# Nanobody substitutions against a HigA2-like protein

The target is a HigA2-like helix-turn-helix domain-containing protein from Gammaproteobacteria.

Target sequence: MIEIEESSGNVYDDLGMDNAIDMSAKSELATKMNEVIKARRLTHVQASEIMGLSQATISGILRGDFRDVGEARMKECLSLLEHDIPDQ

Starting nanobody (VHH) binder, numbered sequentially: QVQLVESGGGLVQAGGSLRLSCAASGITLSSYWNGWYRQAPGKERELVAGIRSRSSRTYYADSVKGRFTISRDNAKNTVYLQMNSLKPEDTAVYYCAAIELSDNPSDYWGQGTQVTVSS

In silico complex, binder last:
């Protein structure tokens, strides 16, 4: 059985599967970040200070604009959120 | 021109101590999130310790907690990493970073300083 995937018509069509897997992993990380931020009622300014990320970068991540943010960087930032102790 | 210059690396025996310094010019370090990162051969760079902008609040990776201390001297525009009870696993190039938290971000990195811990 042959499955044929239709090309999207842009210059990165042949890389679409790898990009989709990478974006899916980043999407999970962004979702976890958002959950922690909401559960702790952090502002984007507070989250920026904890994670060592600019407010522009955090805002982008939380709205799905994380193509140019490395997966390893996002894992690091999630660890910073998870290790932050509210009283410290 | 922004410049971060690390110093204080070297060869030390296990159980020993080193203090790394990162002197900044062209920026005021306390206005940035400051971090020490390390990268061992064959491994990804990892965050070791961080100190928040305009604050004394700190972060430590579990592998160094209790042994390493990050601090910042605003008068000298310098961030330090005091490393005690060093282990061979701490061998890496250590990098200083200053991360801008504004809507127009800039990140600055030093060239790195080698730390080698012999067993």
């Amino acid at each position: 059985m042959i499955e044929i995937e239709e090309s999207s018509g842009n210059v990165y069509d042949d890389l679409g599967m790898d990009n989709a897997i990478d974006m899916s992993a980043k999407s999970e990380l962004a979702t976890k970040m958002n959950e922690v931020i909401k559960a702790r009622r952090l502002t984007h300014v507070q989250a920026s200070e904890i994670m060592g990320l600019s407010q522009a970068t955090i805002s982008g991540i939380l709205r799905g604009d994380f193509r140019d943010v490395g997966e390893a960087r996002m894992k690091e930032c999630l660890s910073l959120l998870e290790h932050d102790i509210p009283d410290q | 021109q922004v410049q971060l210059v690390e110093s204080g690396g070297g060869l030390v025996q296990a159980g020993g101590s080193l203090r790394l310094s990162c002197a900044a010019s062209g920026i005021t370090l306390s206005s940035y999130w400051n971090g020490w990162y390390r990268q061992a051969p064959g491994k990804e760079r990892e965050l070791v310790a961080g100190i928040r902008s305009r604050s004394s609040r700190t972060y430590y990776a579990d592998s160094v907690k209790g042994r390493f201390t990050i601090s910042r001297d605003n008068a000298k525009n310098t961030v330090y990493l005091q490393m005690n009870s060093l282990k061979p696993e701490d061998t890496a190039v250590y990098y200083c970073a200053a991360i801008e938290l504004s809507d127009n971000p800039s990140d600055y990195w030093g060239q790195g300083t080698q730390v080698t811990v012999s067993s």

All structures and outcomes here are computed predictions, not experimental measurements.

Trial 1. R54->K + I99->S + D103->N changes the binder's CDR2 and CDR3 loops. The starting design has no reliable placement on the target, so the old residues' contacts are unknown. Taken together, the substitutions appear to disfavor predicted binding. The variant cannot be placed reliably either, leaving the loss unexplained.

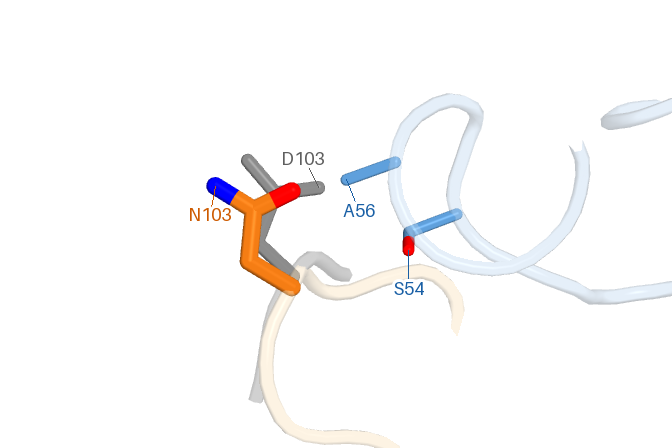
D103->N near target S54 and A56, with the old binder laid onto the new pose (old side chain gray, new one orange, target residues blue). Only one of the repeated predictions is pictured each time, with dashes for its possible hydrogen bonds; some don't hold up in repeat predictions, and the text doesn't count them.

Trial 2. W33->N replaces a large CDR1 aromatic, its partners unknown, with a small amide. Predicted binding is worse than that of the best design so far, still the starting sequence. The pose remains too uncertain to show why.

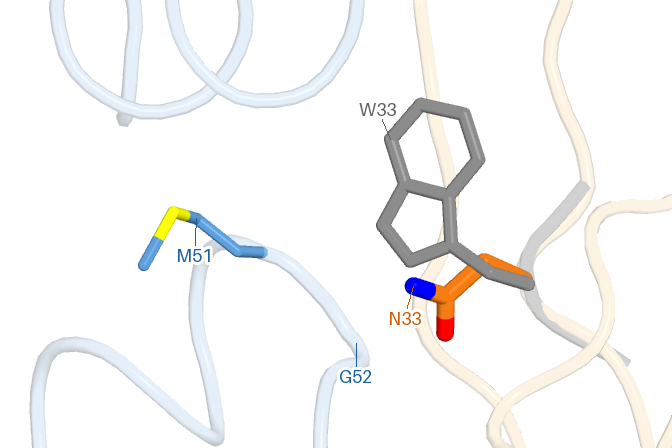
W33->N near target M51 and G52, with the old binder laid onto the new pose.

Trial 3. L101->W enlarges a hydrophobic CDR3 residue with no established contacts. The variant's modelled affinity is lower than that of the starting design. No dependable position emerges for the added ring.

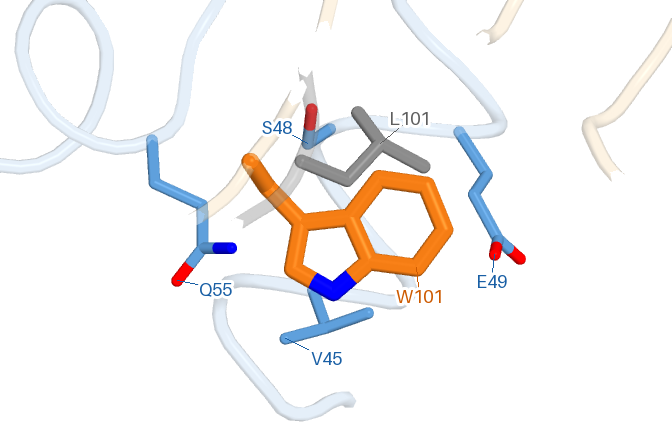
L101->W near target V45, S48, E49 and Q55, with the old binder laid onto the new pose.

Trial 4. R52->Y + R57->T removes two positive charges from CDR2, neither with a known partner. Predicted verdict: loss. The placement stays unresolved, though losing positive charge may be unhelpful against this acidic target.

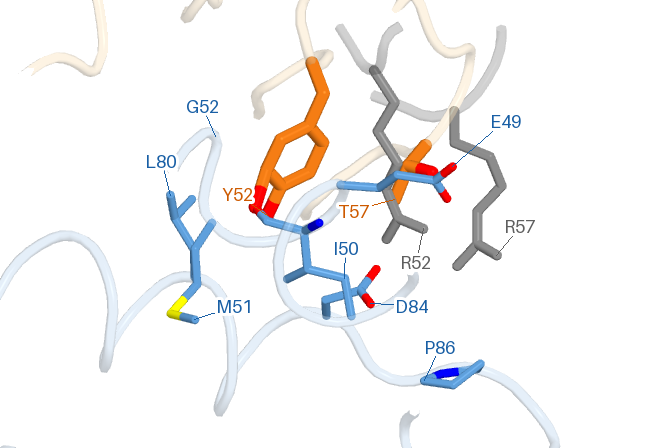
R52->Y + R57->T with target E49, I50, L80 and D84.

Trial 5. R54->N + Y59->N puts amides in place of a charge and a ring in CDR2, whose contacts are undetermined. The complex is expected to form less readily. Without a trustworthy pose or separate variants, neither substitution can be singled out.

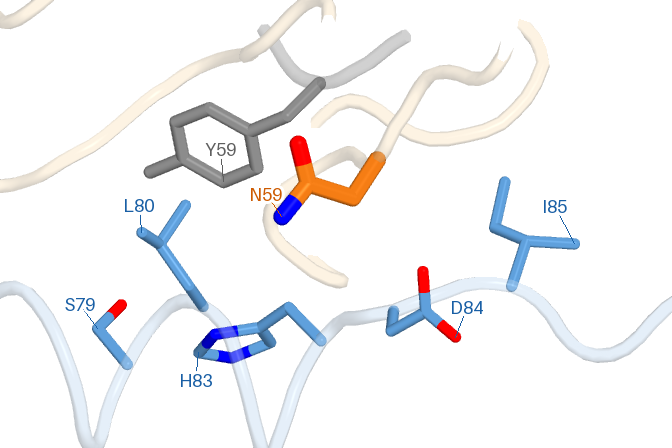
Y59->N with target S79, L80, H83 and D84.

Trial 6. L101->P + S102->T alters two CDR3 neighbors, again without known partners. As a pair, they appear to disfavor modelled binding. Proline may restrict the loop unhelpfully, but there is no settled pose to check this against.

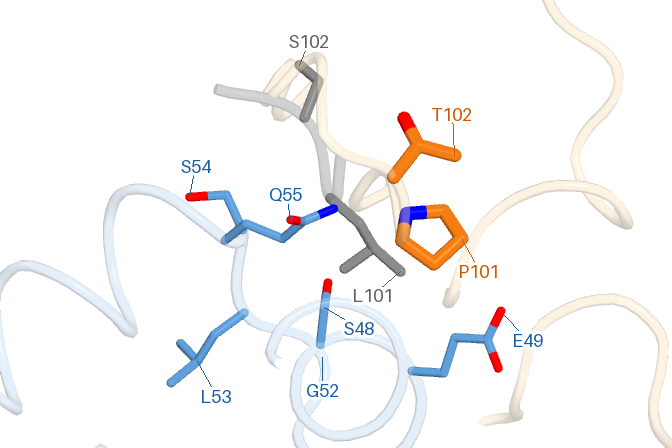
L101->P + S102->T with target S48, E49, G52 and Q55.

Trial 7. W33->A cuts the CDR1 tryptophan, still unplaced, back to a methyl group. Computed binding is worse than that of the starting design. The contacts remain unclear, but losses with both alanine and asparagine suggest that the large ring is useful.

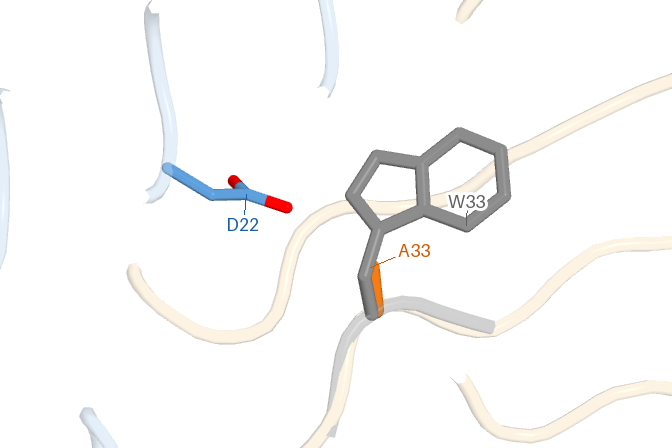
W33->A near target D22, with the old binder laid onto the new pose.

Trial 8. E100->S exchanges a CDR3 acid with no assignable contacts for a small, neutral residue. The variant's predicted affinity is far higher, and it becomes the best design so far. The binder now has a credible pose, although its S100 makes no consistent target contact. The benefit may come from removing a negative charge that an acidic target would repel.

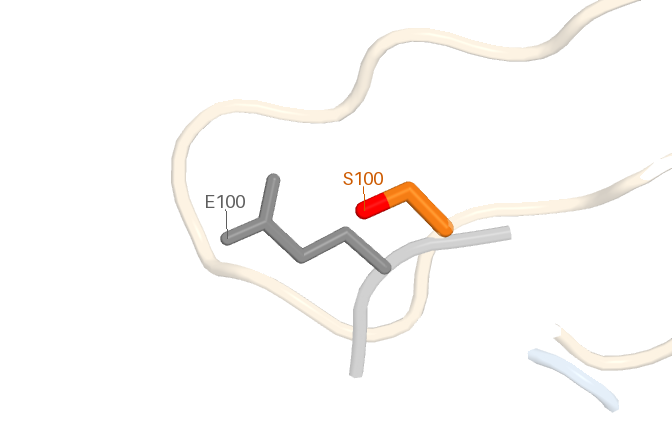
E100->S, with no target residue close enough to be drawn.

Trial 9. S53->P replaces a CDR2 serine that has no lasting contact with the target. Predicted verdict: gain, and the proline is carried forward. It has no lasting contact either, so the interface offers no direct explanation. Proline may stiffen the loop in a useful shape.

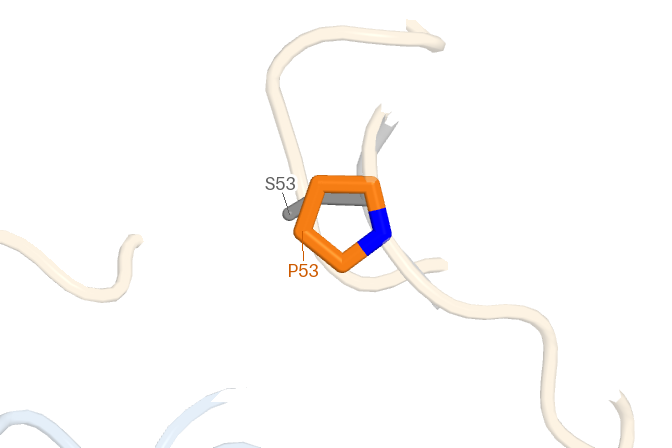
S53->P, with no target residue near enough to show.

Trial 10. L101->E puts an acid where the binder's leucine rests against target E49, G52 and L53. The complex is predicted to form far less readily. The binder loses its defined pose, plausibly because the glutamate gives up hydrophobic packing and brings a like charge close to target E49.

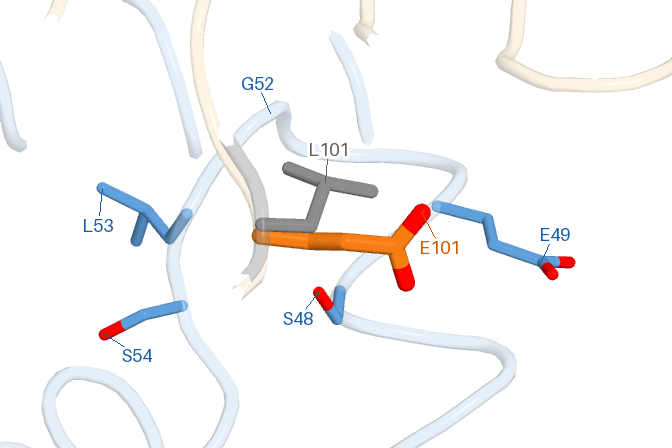
L101->E with target S48, E49, G52 and L53.

Trial 11. R52->Y + Y59->T + D103->N changes three interface residues. Binder R52 lies against target E49 and I50 and forms a salt bridge with target D84. Binder Y59 hydrogen-bonds to target S79 and leans on target L80 and H83, while binder D103 touches target A56 and bonds to its backbone. Together, the substitutions appear to strongly disfavor predicted binding. No reliable pose survives. Losing the salt bridge and aromatic packing is a likely cause, but the individual effects cannot be separated.

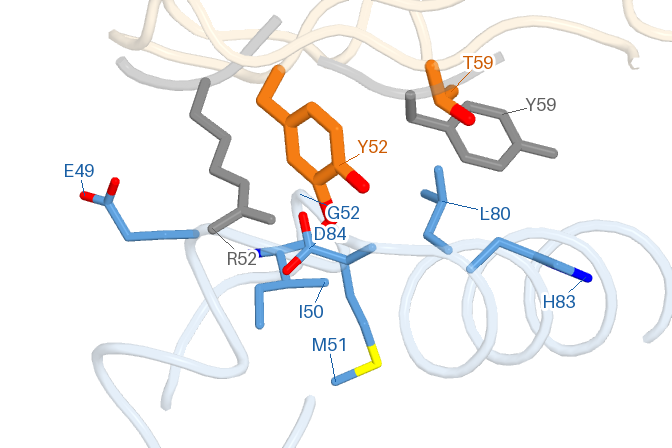
R52->Y + Y59->T with target E49, I50, L80, H83 and D84.

Trial 12. R57->K + L101->T changes an arginine that pairs with target D84 and bonds to the backbone of target I85, along with the leucine against target E49, G52 and L53. Predicted binding is better than that of the best design so far, and both substitutions are kept. Binder K57 retains the arginine's partners and adds a salt bridge to target D87. Binder T101 sits against target S48 and E49 and makes backbone hydrogen bonds to target S48 and Q55. Elsewhere, binder P53 and R54 meet target E49 through packing and a salt bridge, respectively, and the backbone of binder L47 bonds to target E76. Hydrogen bonds from binder Y37, D62 and D103 are lost. The added charge pairs and polar contacts may outweigh these losses, though neither substitution is isolated.

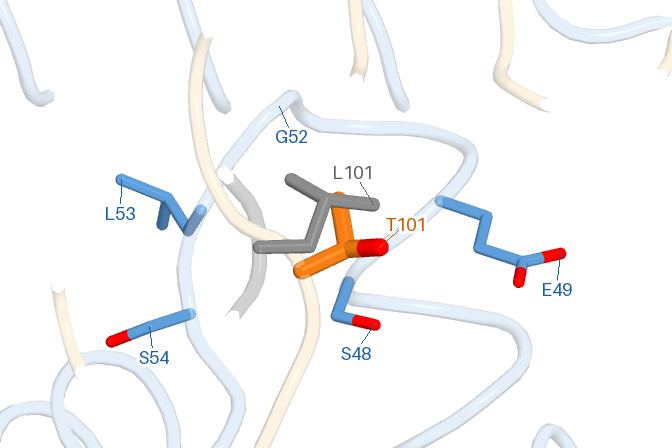
L101->T with target S48, E49, G52 and L53.

Trial 13. K57->R + I99->L + N104->S replaces the lysine engaging target D84, I85 and D87, an isoleucine grazing target G52, L53 and R73, and an asparagine just reaching target S54. Modelled affinity is about the same, so the variant is not adopted. Binder R57 holds target D84 and I85 but not D87, binder L99 brushes target G52 and R73, and binder S104 has no stable partner. Binder W33 and Y37 gain hydrogen bonds while binder L47, T101 and S102 lose some, so the changes may cancel.

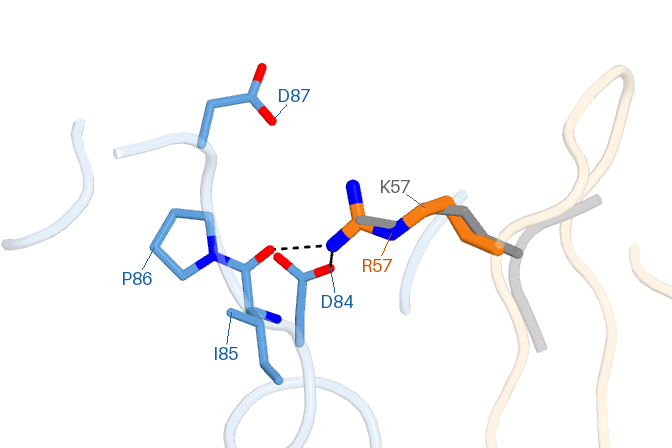
K57->R with target D84, I85, P86 and D87.

Trial 14. K57->R + I99->L + S106->Y changes the same lysine and isoleucine, plus a CDR3 serine with no persistent target contact. Predicted verdict: gain, making this the best design so far. Binder R57 pairs with both target D84 and D87 and still bonds to target I85. Binder W33 gains a hydrogen bond to the backbone of target I50, and binder Y37 engages target E76. The bonds from binder L47 to target E76 and binder T101 to target S48 disappear. The difference from trial 13 lies in adding binder Y106, keeping binder N104, or both. The tyrosine finds no regular partner, so any effect it has is probably indirect.

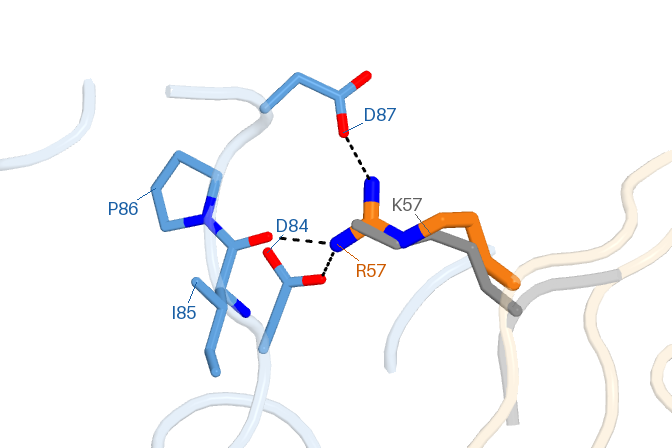
K57->R beside the target stretch from D84 to D87.

Trial 15. Y59->S + L99->G + N104->F removes the ring lying on target L80 and H83 and changes two residues in light contact with target G52, R73 and S54. The complex is expected to form far less readily. Its pose becomes uncertain. Lost aromatic packing would fit trial 11, although a flexible glycine or bulky phenylalanine could also unsettle CDR3.

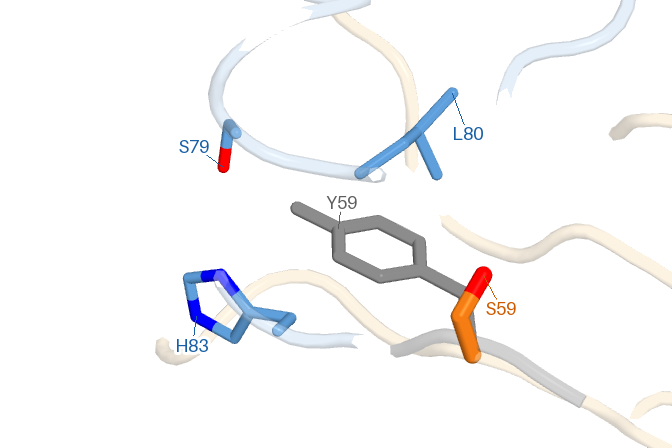
Y59->S near target S79, L80 and H83, with the variant laid onto the earlier design's pose.

Trial 16. S100->E restores the original glutamate where the serine now shares a backbone-to-backbone hydrogen bond with target S54. Taken on its own, it appears to disfavor predicted binding. That bond persists, but neighboring binder T101 loses its bond to target Q55. As trial 8 suggests, a longer, negative side chain seems to hinder the loop's fit.

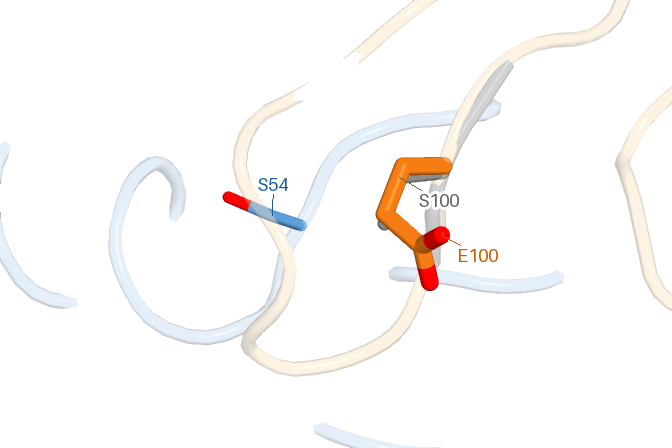
S100->E with target S54.

Trial 17. L99->N + S100->V changes the leucine skimming target G52 and R73 and the serine bonded to target S54. Computed binding is far worse than that of the best design so far. The variant has no dependable placement. A polar group at binder position 99 or a branched one at 100 may distort the backbone that pairs with the target.

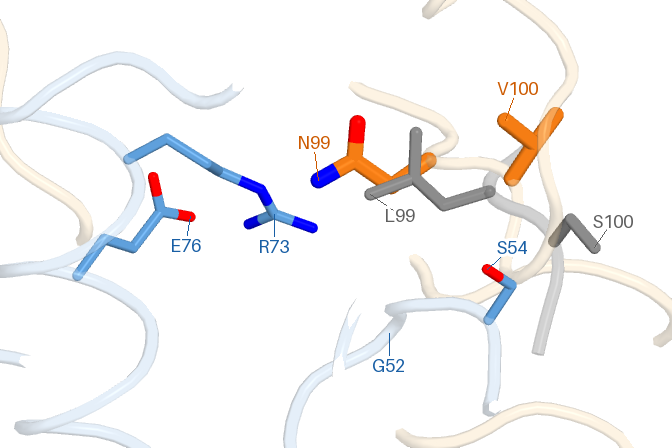
L99->N + S100->V with target G52, S54, R73 and E76.

Trial 18. L99->H + T101->H replaces the same leucine and the threonine that touches target S48, E49 and G52 and bonds to target Q55. Predicted affinity is far lower than that of the best design so far. Binder H99 settles against target R73, but binder H101 makes only glancing contacts. Binder W33, S100 and S102 lose hydrogen bonds to the backbones of target E49, S54 and Q55, respectively. One or both rings may keep the loop from approaching closely.

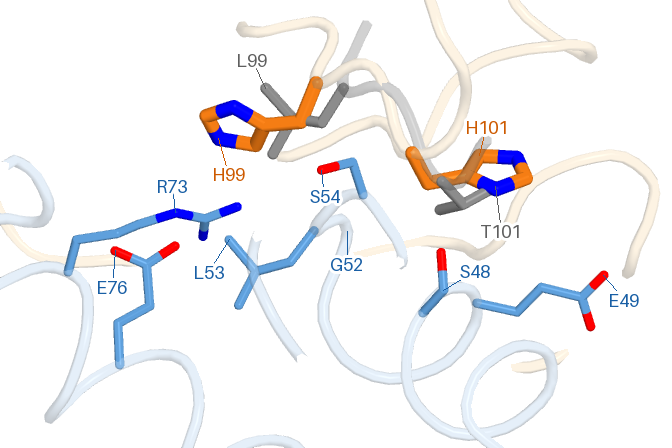
L99->H + T101->H with target S48, E49, G52, S54 and R73.

Trial 19. R57->K + Y59->L + S100->N changes the arginine engaging target D84, I85 and D87, the tyrosine on target L80 and H83, and the serine paired with target S54. The complex is predicted to form far less readily. Binder K57 loses target D87 while touching target Q88, binder L59 reaches target L80 but not H83, and binder N100 keeps the backbone bond. Since lysine is tolerated in trial 12, the missing ring or the larger residue at 100 is the likelier cause.

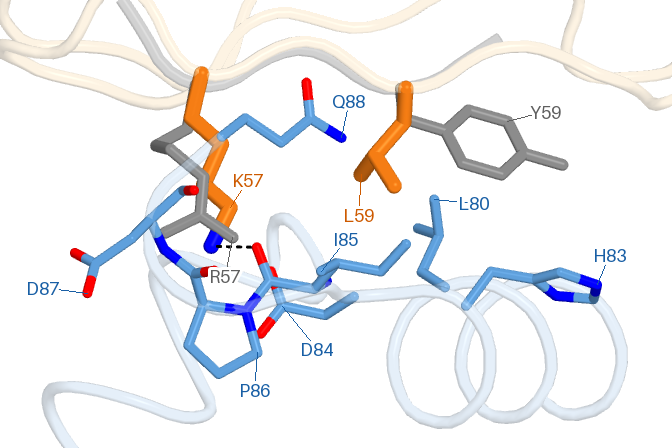
R57->K + Y59->L with target L80, H83, D84, D87 and Q88.

The best design overall comes from trial 14 and carries S53->P + I99->L + E100->S + L101->T + S106->Y. Its interface is modelled with confidence, and its predicted binding is far better than that of the starting design.

Final sequence: QVQLVESGGGLVQAGGSLRLSCAASGITLSSYWNGWYRQAPGKERELVAGIRPRSSRTYYADSVKGRFTISRDNAKNTVYLQMNSLKPEDTAVYYCAALSTSDNPYDYWGQGTQVTVSS

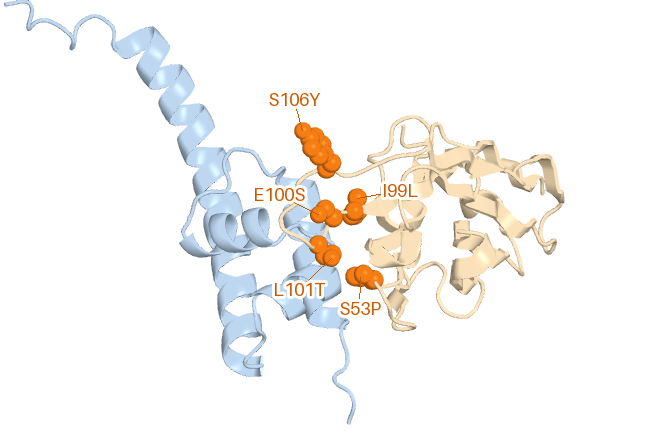
The final complex, with the target pale blue, the binder pale orange and side chains that differ from the start as orange spheres.

The predictions favor a positively charged CDR2 facing the target's acids: binder R52 with target D84, binder R54 with target E49, and arginine or lysine at binder position 57 with target D84 and D87. Proline suits binder position 53. They also favor keeping the aromatics. Binder W33 covers target G52 and L80 and bonds to the backbone of target E49 and I50, while binder Y59 lies on target L80 and H83, though it is never changed alone. In the framework, binder Y37 and L47 add contacts around target E76.

In CDR3, binder positions 100 to 102 form backbone hydrogen bonds with target S54 and Q55, and the predictions favor small, neutral, polar side chains there: serine, threonine and serine. Leucine or isoleucine appears suitable at binder position 99. The predicted liabilities in the binder are acids at 100 or 101, large rings at 101, and smaller replacements for W33 or Y59.